# Designing a minibinder against a phage P2 GPV-like protein

The target was the phage P2 baseplate assembly protein GPV-like protein from Hyphomicrobiales.

Target sequence: MKAIIEIAARIADLERRMNSMVRHGTVAEVDPAKGAVRVQIGGTDDKPFLSPWLPYGQVAGALKVHSPPSVGQQMTVMSPTGDFRQAVAMPMTWSDKNASPSKKGDENVLTFGDAKIELRGGEIIVTVPRFLIKCGGTTFELTGNGIHAVASDYQFD

Starting minibinder: GKEERRRIAKELLRRARKLIRFFKRMIEIFKELIKNQGKILKSGNATEADIMTYNRLKAAYAAAKENLAEAKELEKMLEKMLS

In silico complex, binder last:
Amino acid sequence: MKAIIEIAARIADLERRMNSMVRHGTVAEVDPAKGAVRVQIGGTDDKPFLSPWLPYGQVAGALKVHSPPSVGQQMTVMSPTGDFRQAVAMPMTWSDKNASPSKKGDENVLTFGDAKIELRGGEIIVTVPRFLIKCGGTTFELTGNGIHAVASDYQFD
Amino acid sequence: GKEERRRIAKELLRRARKLIRFFKRMIEIFKELIKNQGKILKSGNATEADIMTYNRLKAAYAAAKENLAEAKELEKMLEKMLS
């Protein structure tokens, strides 16, 4: 009996480590310069239990993406030991605060503030207050007031 | 009694085997993540966050291996009790 009780305790401890390895929470603080976040992983809004500063994942090869998390964003914290100093934060899915911009399966949609890009079979729709293309010294600017194109040469066929 | 002890040991064995499968899977995931993160560090353009992530992935991998070894030890002990 003593041996089986000890084995049960060790299994329960491993199960606690497993259950603590993946936690979900809401971003409370962001430090984009360090690439780190603090995530509320427990407590209440009045008395939150926050993670320490954790790095967040980004695409960082030849393609480099700067897409810092936002306060209120849902994230997953991965800590195999249950030690939050050894954790990494990863983006999760939509939430009530950060709902998906679309419910349709036949389009791709990106939004940020007043900017929206919709990719559908056969079209791309960009909805923004200001669209600016810079190519060397050439610029093309589209606003609600019109089109302003500046270049050393203009060619039409 | 003896019957109840065997019933408890069988349940614990099922739980130990679930832990073994879980930590084996985590080890493979962490291996791949470490491999990919290592390429970023070798690029010469690694950020402070990239270095922190790499070190944390290595720590996570080591912890998962230790947890797997303990789960396997517990499995062996339970199998012996039930033999």

All structures and binding effects described here came from prediction rather than measurement.

## Candidate 1

The binder received glutamine in place of Ala9, serine in place of Glu70 and glutamate in place of Leu78. Computed binding went down against the parent, here the starting design. Ser70, on the binder's second helix, lost the salt bridges to target Arg10 and Arg17, while Glu78 put a charge against the target's nonpolar Ile7. Either may have outweighed Gln9's closer packing on target Ile4.

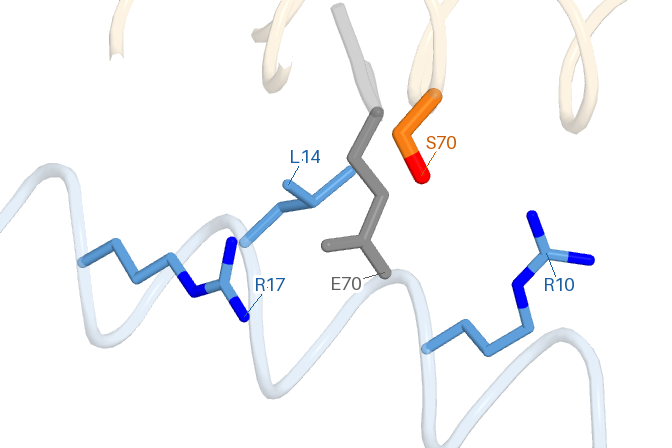
Serine (orange) in place of binder Glu70 (gray), with target Arg10, Leu14 and Arg17 (blue). Throughout, dashed lines are the polar contacts of just the one model drawn; only those that persist from model to model count as bonds in the text.

## Candidate 2

Asparagine in place of Ala9, phenylalanine in place of Arg15 and isoleucine in place of Leu74 were predicted to weaken binding. On the binder's first helix, Phe15 still touched target Ile11 but could not form arginine's salt bridge with target Glu15. Ile74 no longer reached target Ile7.

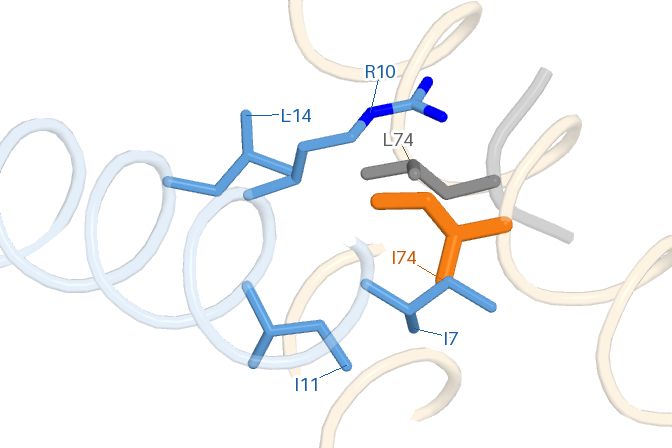
Isoleucine in place of Leu74, with target Ile7, Arg10, Ile11 and Leu14.

## Candidate 3

Aspartate in place of Asn45 left computed binding essentially unchanged, and the parent stayed. This binder loop position gained a salt bridge with target Lys64, but exposed charge pairs often add little because water competes for both partners.

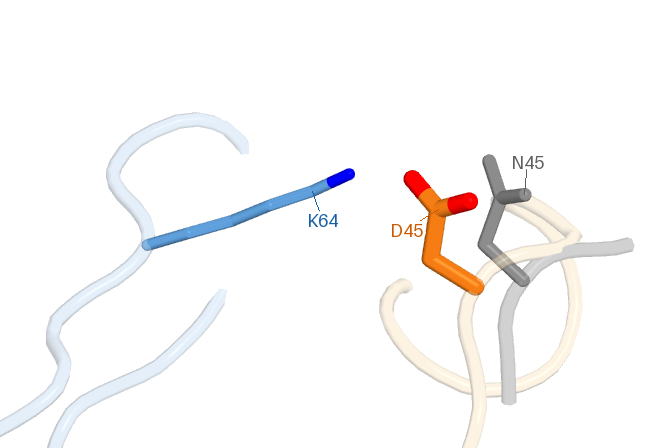
Aspartate in place of Asn45, with target Lys64.

## Candidate 4

With tyrosine in place of Arg15, lysine in place of Met52 and aspartate in place of Met81, the modelled interaction got weaker. Tyr15 traded the salt bridge with target Glu15 for a hydrogen bond. The charged replacements gave up most or all of the methionines' packing on target Pro55 and Ile4.

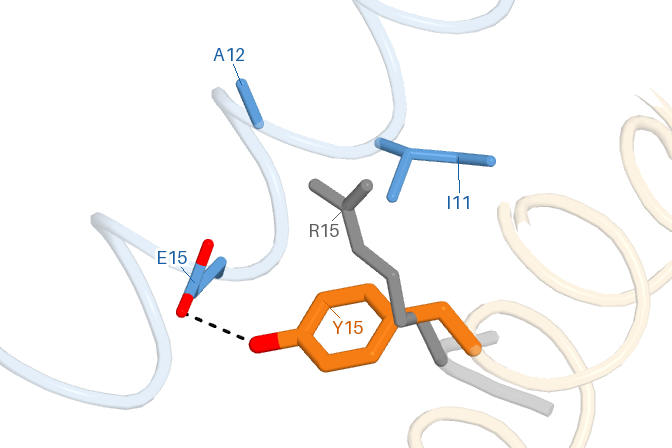
Tyrosine in place of Arg15, with target Ile11, Ala12 and Glu15.

## Candidate 5

This candidate had phenylalanine in place of Leu12, tyrosine in place of Phe22, phenylalanine in place of Ala60 and tryptophan in place of Leu74. It underperformed in silico. Phe60 reached more of the target around Pro80, but Phe12 lost target Ile4 and binder Arg56 lost its hydrogen bond to the backbone of target Arg85. The added bulk may have disturbed the fit.

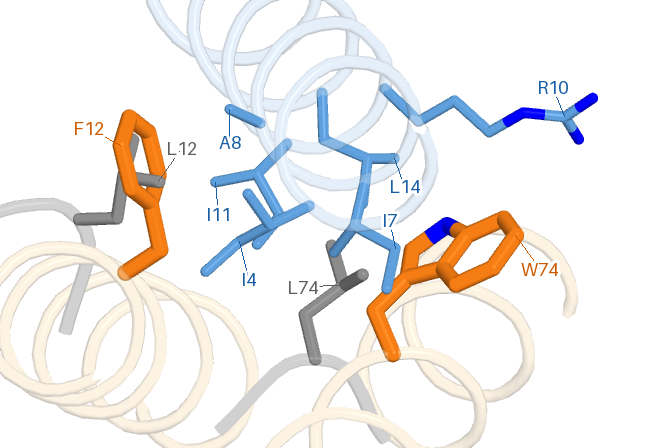
Tryptophan in place of Leu74 and phenylalanine in place of Leu12, with target Ile4, Ile7, Ala8 and Ile11.

## Candidate 6

Valine in place of Thr53 was predicted to strengthen binding, and this design became the parent. Threonine, on the second helix, had only grazed target Pro55, whereas valine packed against both Pro55 and Val88. Exchanging a hydroxyl for a methyl group probably suited this nonpolar patch without demanding extra room.

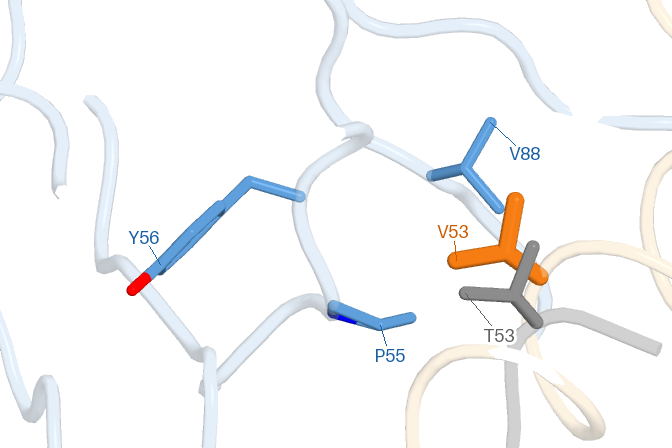
Valine in place of Thr53, with target Pro55, Tyr56 and Val88.

## Candidate 7

Computed binding fell with tyrosine in place of Leu12, isoleucine in place of Phe30 and tryptophan in place of Ala60. Trp60 spread over target Met78, Ser79, Pro80 and Val88. However, Ile30 lost the ring's contacts with target Met21 and Met78, and Tyr12 lost target Ile4.

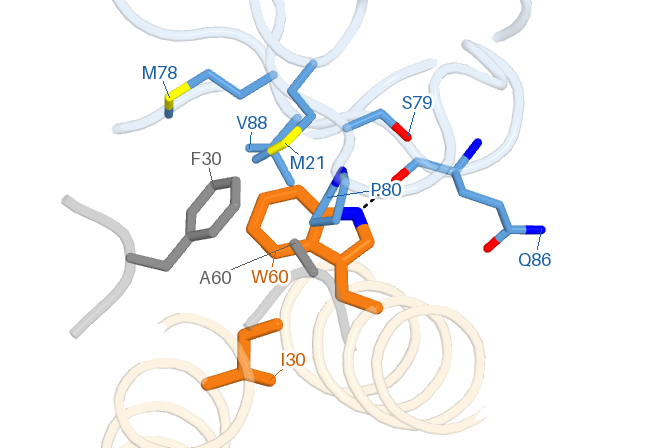
Tryptophan in place of Ala60 and isoleucine in place of Phe30, with target Met21, Met78 and Pro80.

## Candidate 8

Arginine in place of Met26, leucine in place of Phe30 and asparagine in place of Asp50 were expected to reduce affinity. Arg26 kept target Met21 and added Pro80, but Leu30 left target Met21 and Met78 for Pro80. Asn50 dropped a hydrogen bond to target Gln58.

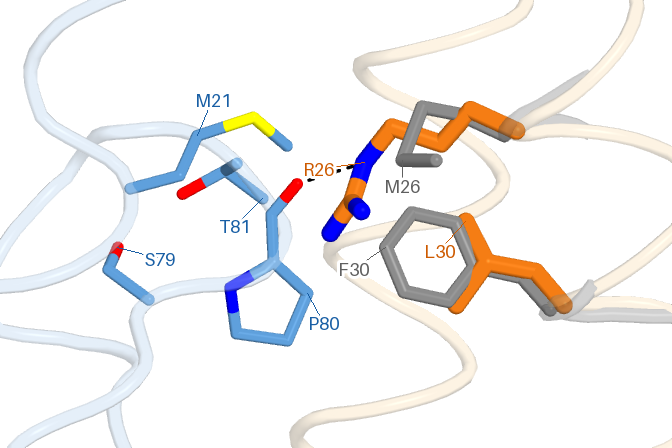
Arginine in place of Met26 and leucine in place of Phe30 near target Met21 and Pro80, with the parent overlaid on the new pose.

## Candidate 9

Isoleucine in place of Glu70, on its own, made the modelled interaction weaker. It kept contact with target Leu14 but forfeited the salt bridges to target Arg10 and Arg17, suggesting that the charge helped this parent.

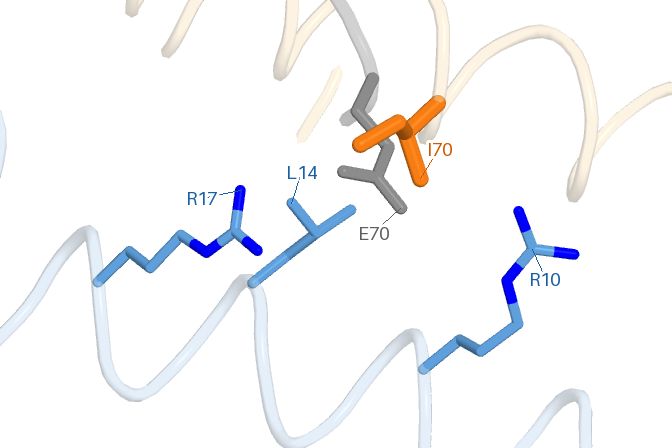
Isoleucine in place of Glu70, with target Arg10, Leu14 and Arg17.

## Candidate 10

With glutamate in place of Arg15, computed binding went down sharply. A salt bridge became a close approach between negative charges on the binder and target Glu15, and packing on target Ile11 disappeared. Repulsion probably compounded the lost attraction.

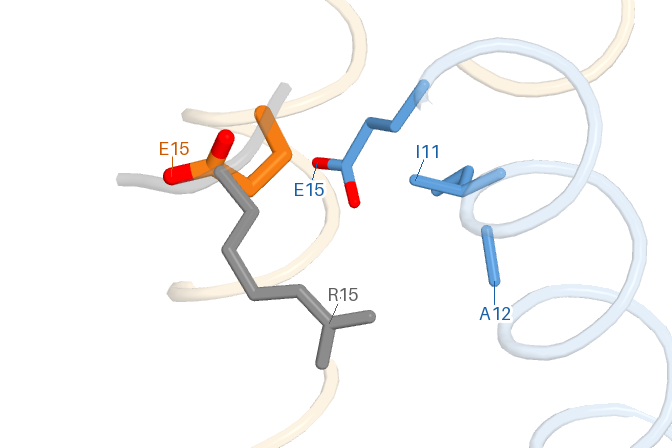
Glutamate in place of Arg15, with target Ile11, Ala12 and Glu15.

## Candidate 11

The replacements were glutamate in place of Lys2, tyrosine in place of Phe30, isoleucine in place of Ala60 and isoleucine in place of Glu70. Together they underperformed in silico. Ile60 gained target Gln86, but Ile70 again lacked the salt bridges, and Tyr30, though aromatic, shifted from target Met21 and Met78 to Pro80.

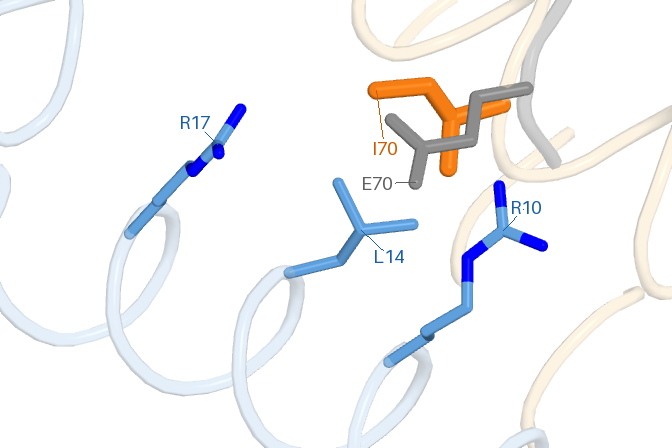
Isoleucine in place of Glu70 near target Arg10, Leu14 and Arg17, with the parent overlaid on the new pose.

## Candidate 12

Isoleucine in place of Ala16, phenylalanine in place of Leu19 and asparagine in place of Glu73 were predicted to weaken binding. Ile16 packed on target Ile11, and Phe19 kept leucine's partners. Asn73 lost the salt bridge to target Arg10, a plausible but unisolated cause.

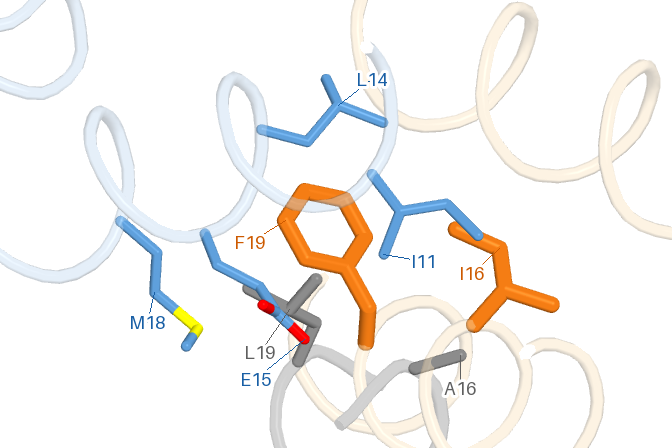
Phenylalanine in place of Leu19 and isoleucine in place of Ala16, with target Ile11, Leu14, Glu15 and Met18.

## Candidate 13

Asparagine in place of Arg15, leucine in place of Phe22 and valine in place of Glu70 were expected to reduce affinity greatly. The binder could not be placed reliably, so its new contacts were unknown. Removing the charges facing target Glu15, Arg10 and Arg17, along with the ring on target Met18, may have been too much at once.

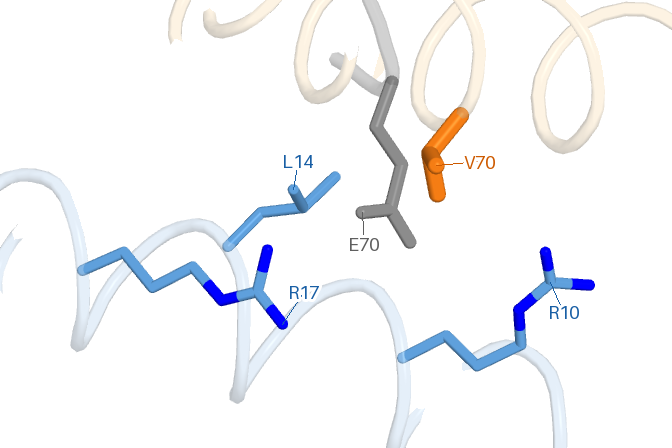
Valine in place of Glu70, with target Arg10, Leu14 and Arg17.

## Candidate 14

With arginine in place of Lys18, aspartate in place of Met52 and leucine in place of Ala60, computed binding went up, making this the parent. Alanine had touched only target Pro80, while Leu60 also covered Met78 and Ser79. That was the likeliest, though unisolated, source of the gain, since Arg18 had no lasting target contact and Asp52 only brushed target Pro55.

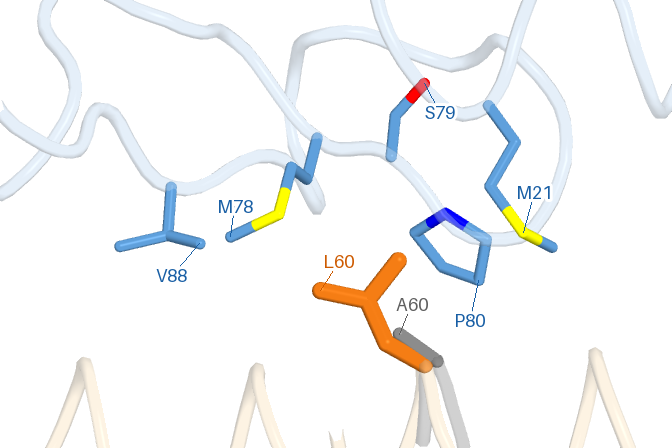
Leucine in place of Ala60, with target Met78, Ser79 and Pro80.

## Candidate 15

This candidate combined valine in place of Leu19, arginine in place of Met26, glutamate in place of Lys39 and isoleucine in place of Glu70. It outperformed the parent in silico and succeeded it. The replacements' own contacts did not explain why: Val19 kept only target Leu14, Arg26 and Glu39 hardly met the target, and Ile70 lost the salt bridges. Elsewhere, binder Leu60 gained target Met21 and binder Met81 gained target Ala3 and Ile7, so the helices may have settled differently.

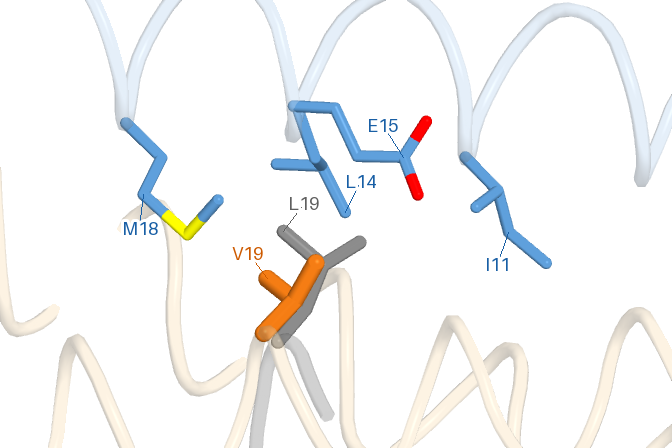
Valine in place of Leu19, with target Ile11, Leu14, Glu15 and Met18.

## Candidate 16

The modelled interaction got much weaker with valine in place of Arg26. Valine packed on target Met21, which arginine had only skimmed, while binder Val53 lost target Val88. These small shifts did not account for so large a drop.

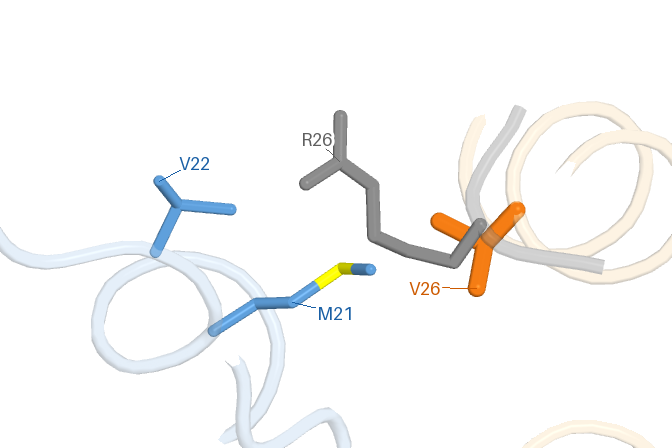
Valine in place of Arg26, with target Met21 and Val22.

## Candidate 17

Glutamate in place of Leu60, glutamine in place of Leu74, tryptophan in place of Met77 and alanine in place of Met81 were predicted to weaken binding severely. No trustworthy binding arrangement emerged. Both leucines had lain on largely nonpolar target surfaces, around Met78 and Ile7 respectively, which polar side chains probably suited poorly.

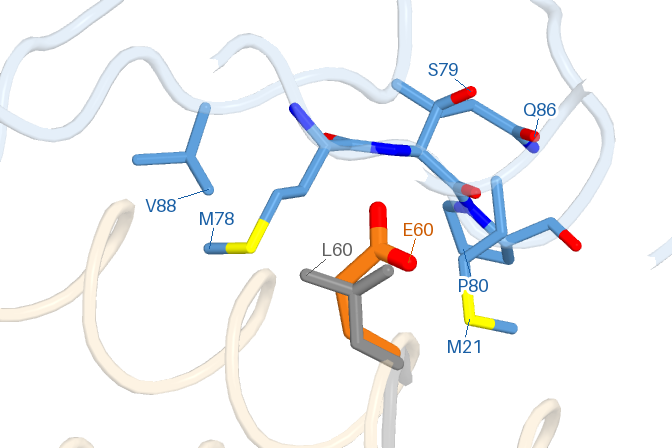
Glutamate in place of Leu60 near target Met21, Met78 and Pro80, with the candidate overlaid on the parent's pose.

## What the predictions favored

Candidate 15, which also carried the replacements from candidates 6 and 14, was the best design. It far outperformed the start in silico, with a confidently modelled interface.

Final minibinder: GKEERRRIAKELLRRARRVIRFFKRRIEIFKELIKNQGEILKSGNATEADIDVYNRLKALYAAAKENLAIAKELEKMLEKMLS

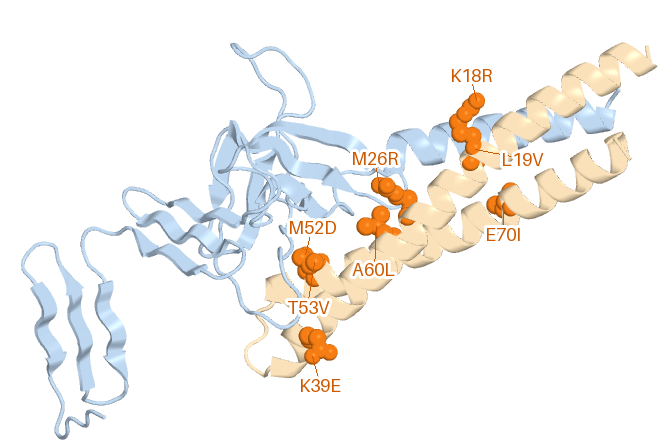
The final complex, with the target pale blue, the binder pale orange and side chains differing from the start as orange spheres.

The predictions favored nonpolar coverage of two target regions. Along the target helix from Ile4 to Met21, the binder used Leu12, Val19, Phe22, Phe23, Leu74, Met77 and Met81. Around target Pro55, Met78, Pro80 and Val88, it used Phe30, Val53 and Leu60, with valine at 53 the only gain traced to a single replacement.

Among polar binder residues, a positive charge at 15 facing target Glu15 had the clearest support. Glu73 paired with target Arg10, and Arg56 hydrogen-bonded to the target backbone. Arg26 was strongly preferred to valine for unclear reasons. Position 70 depended on context, as isoleucine lowered computed binding alone yet belonged to the best combination.

The clearest choices to avoid were glutamate at binder position 15 and valine at 26. Judging only from combined replacements, the predictions also disfavored replacing Phe30, putting aromatic rings at 12 or 60, and making 60 and 74 polar.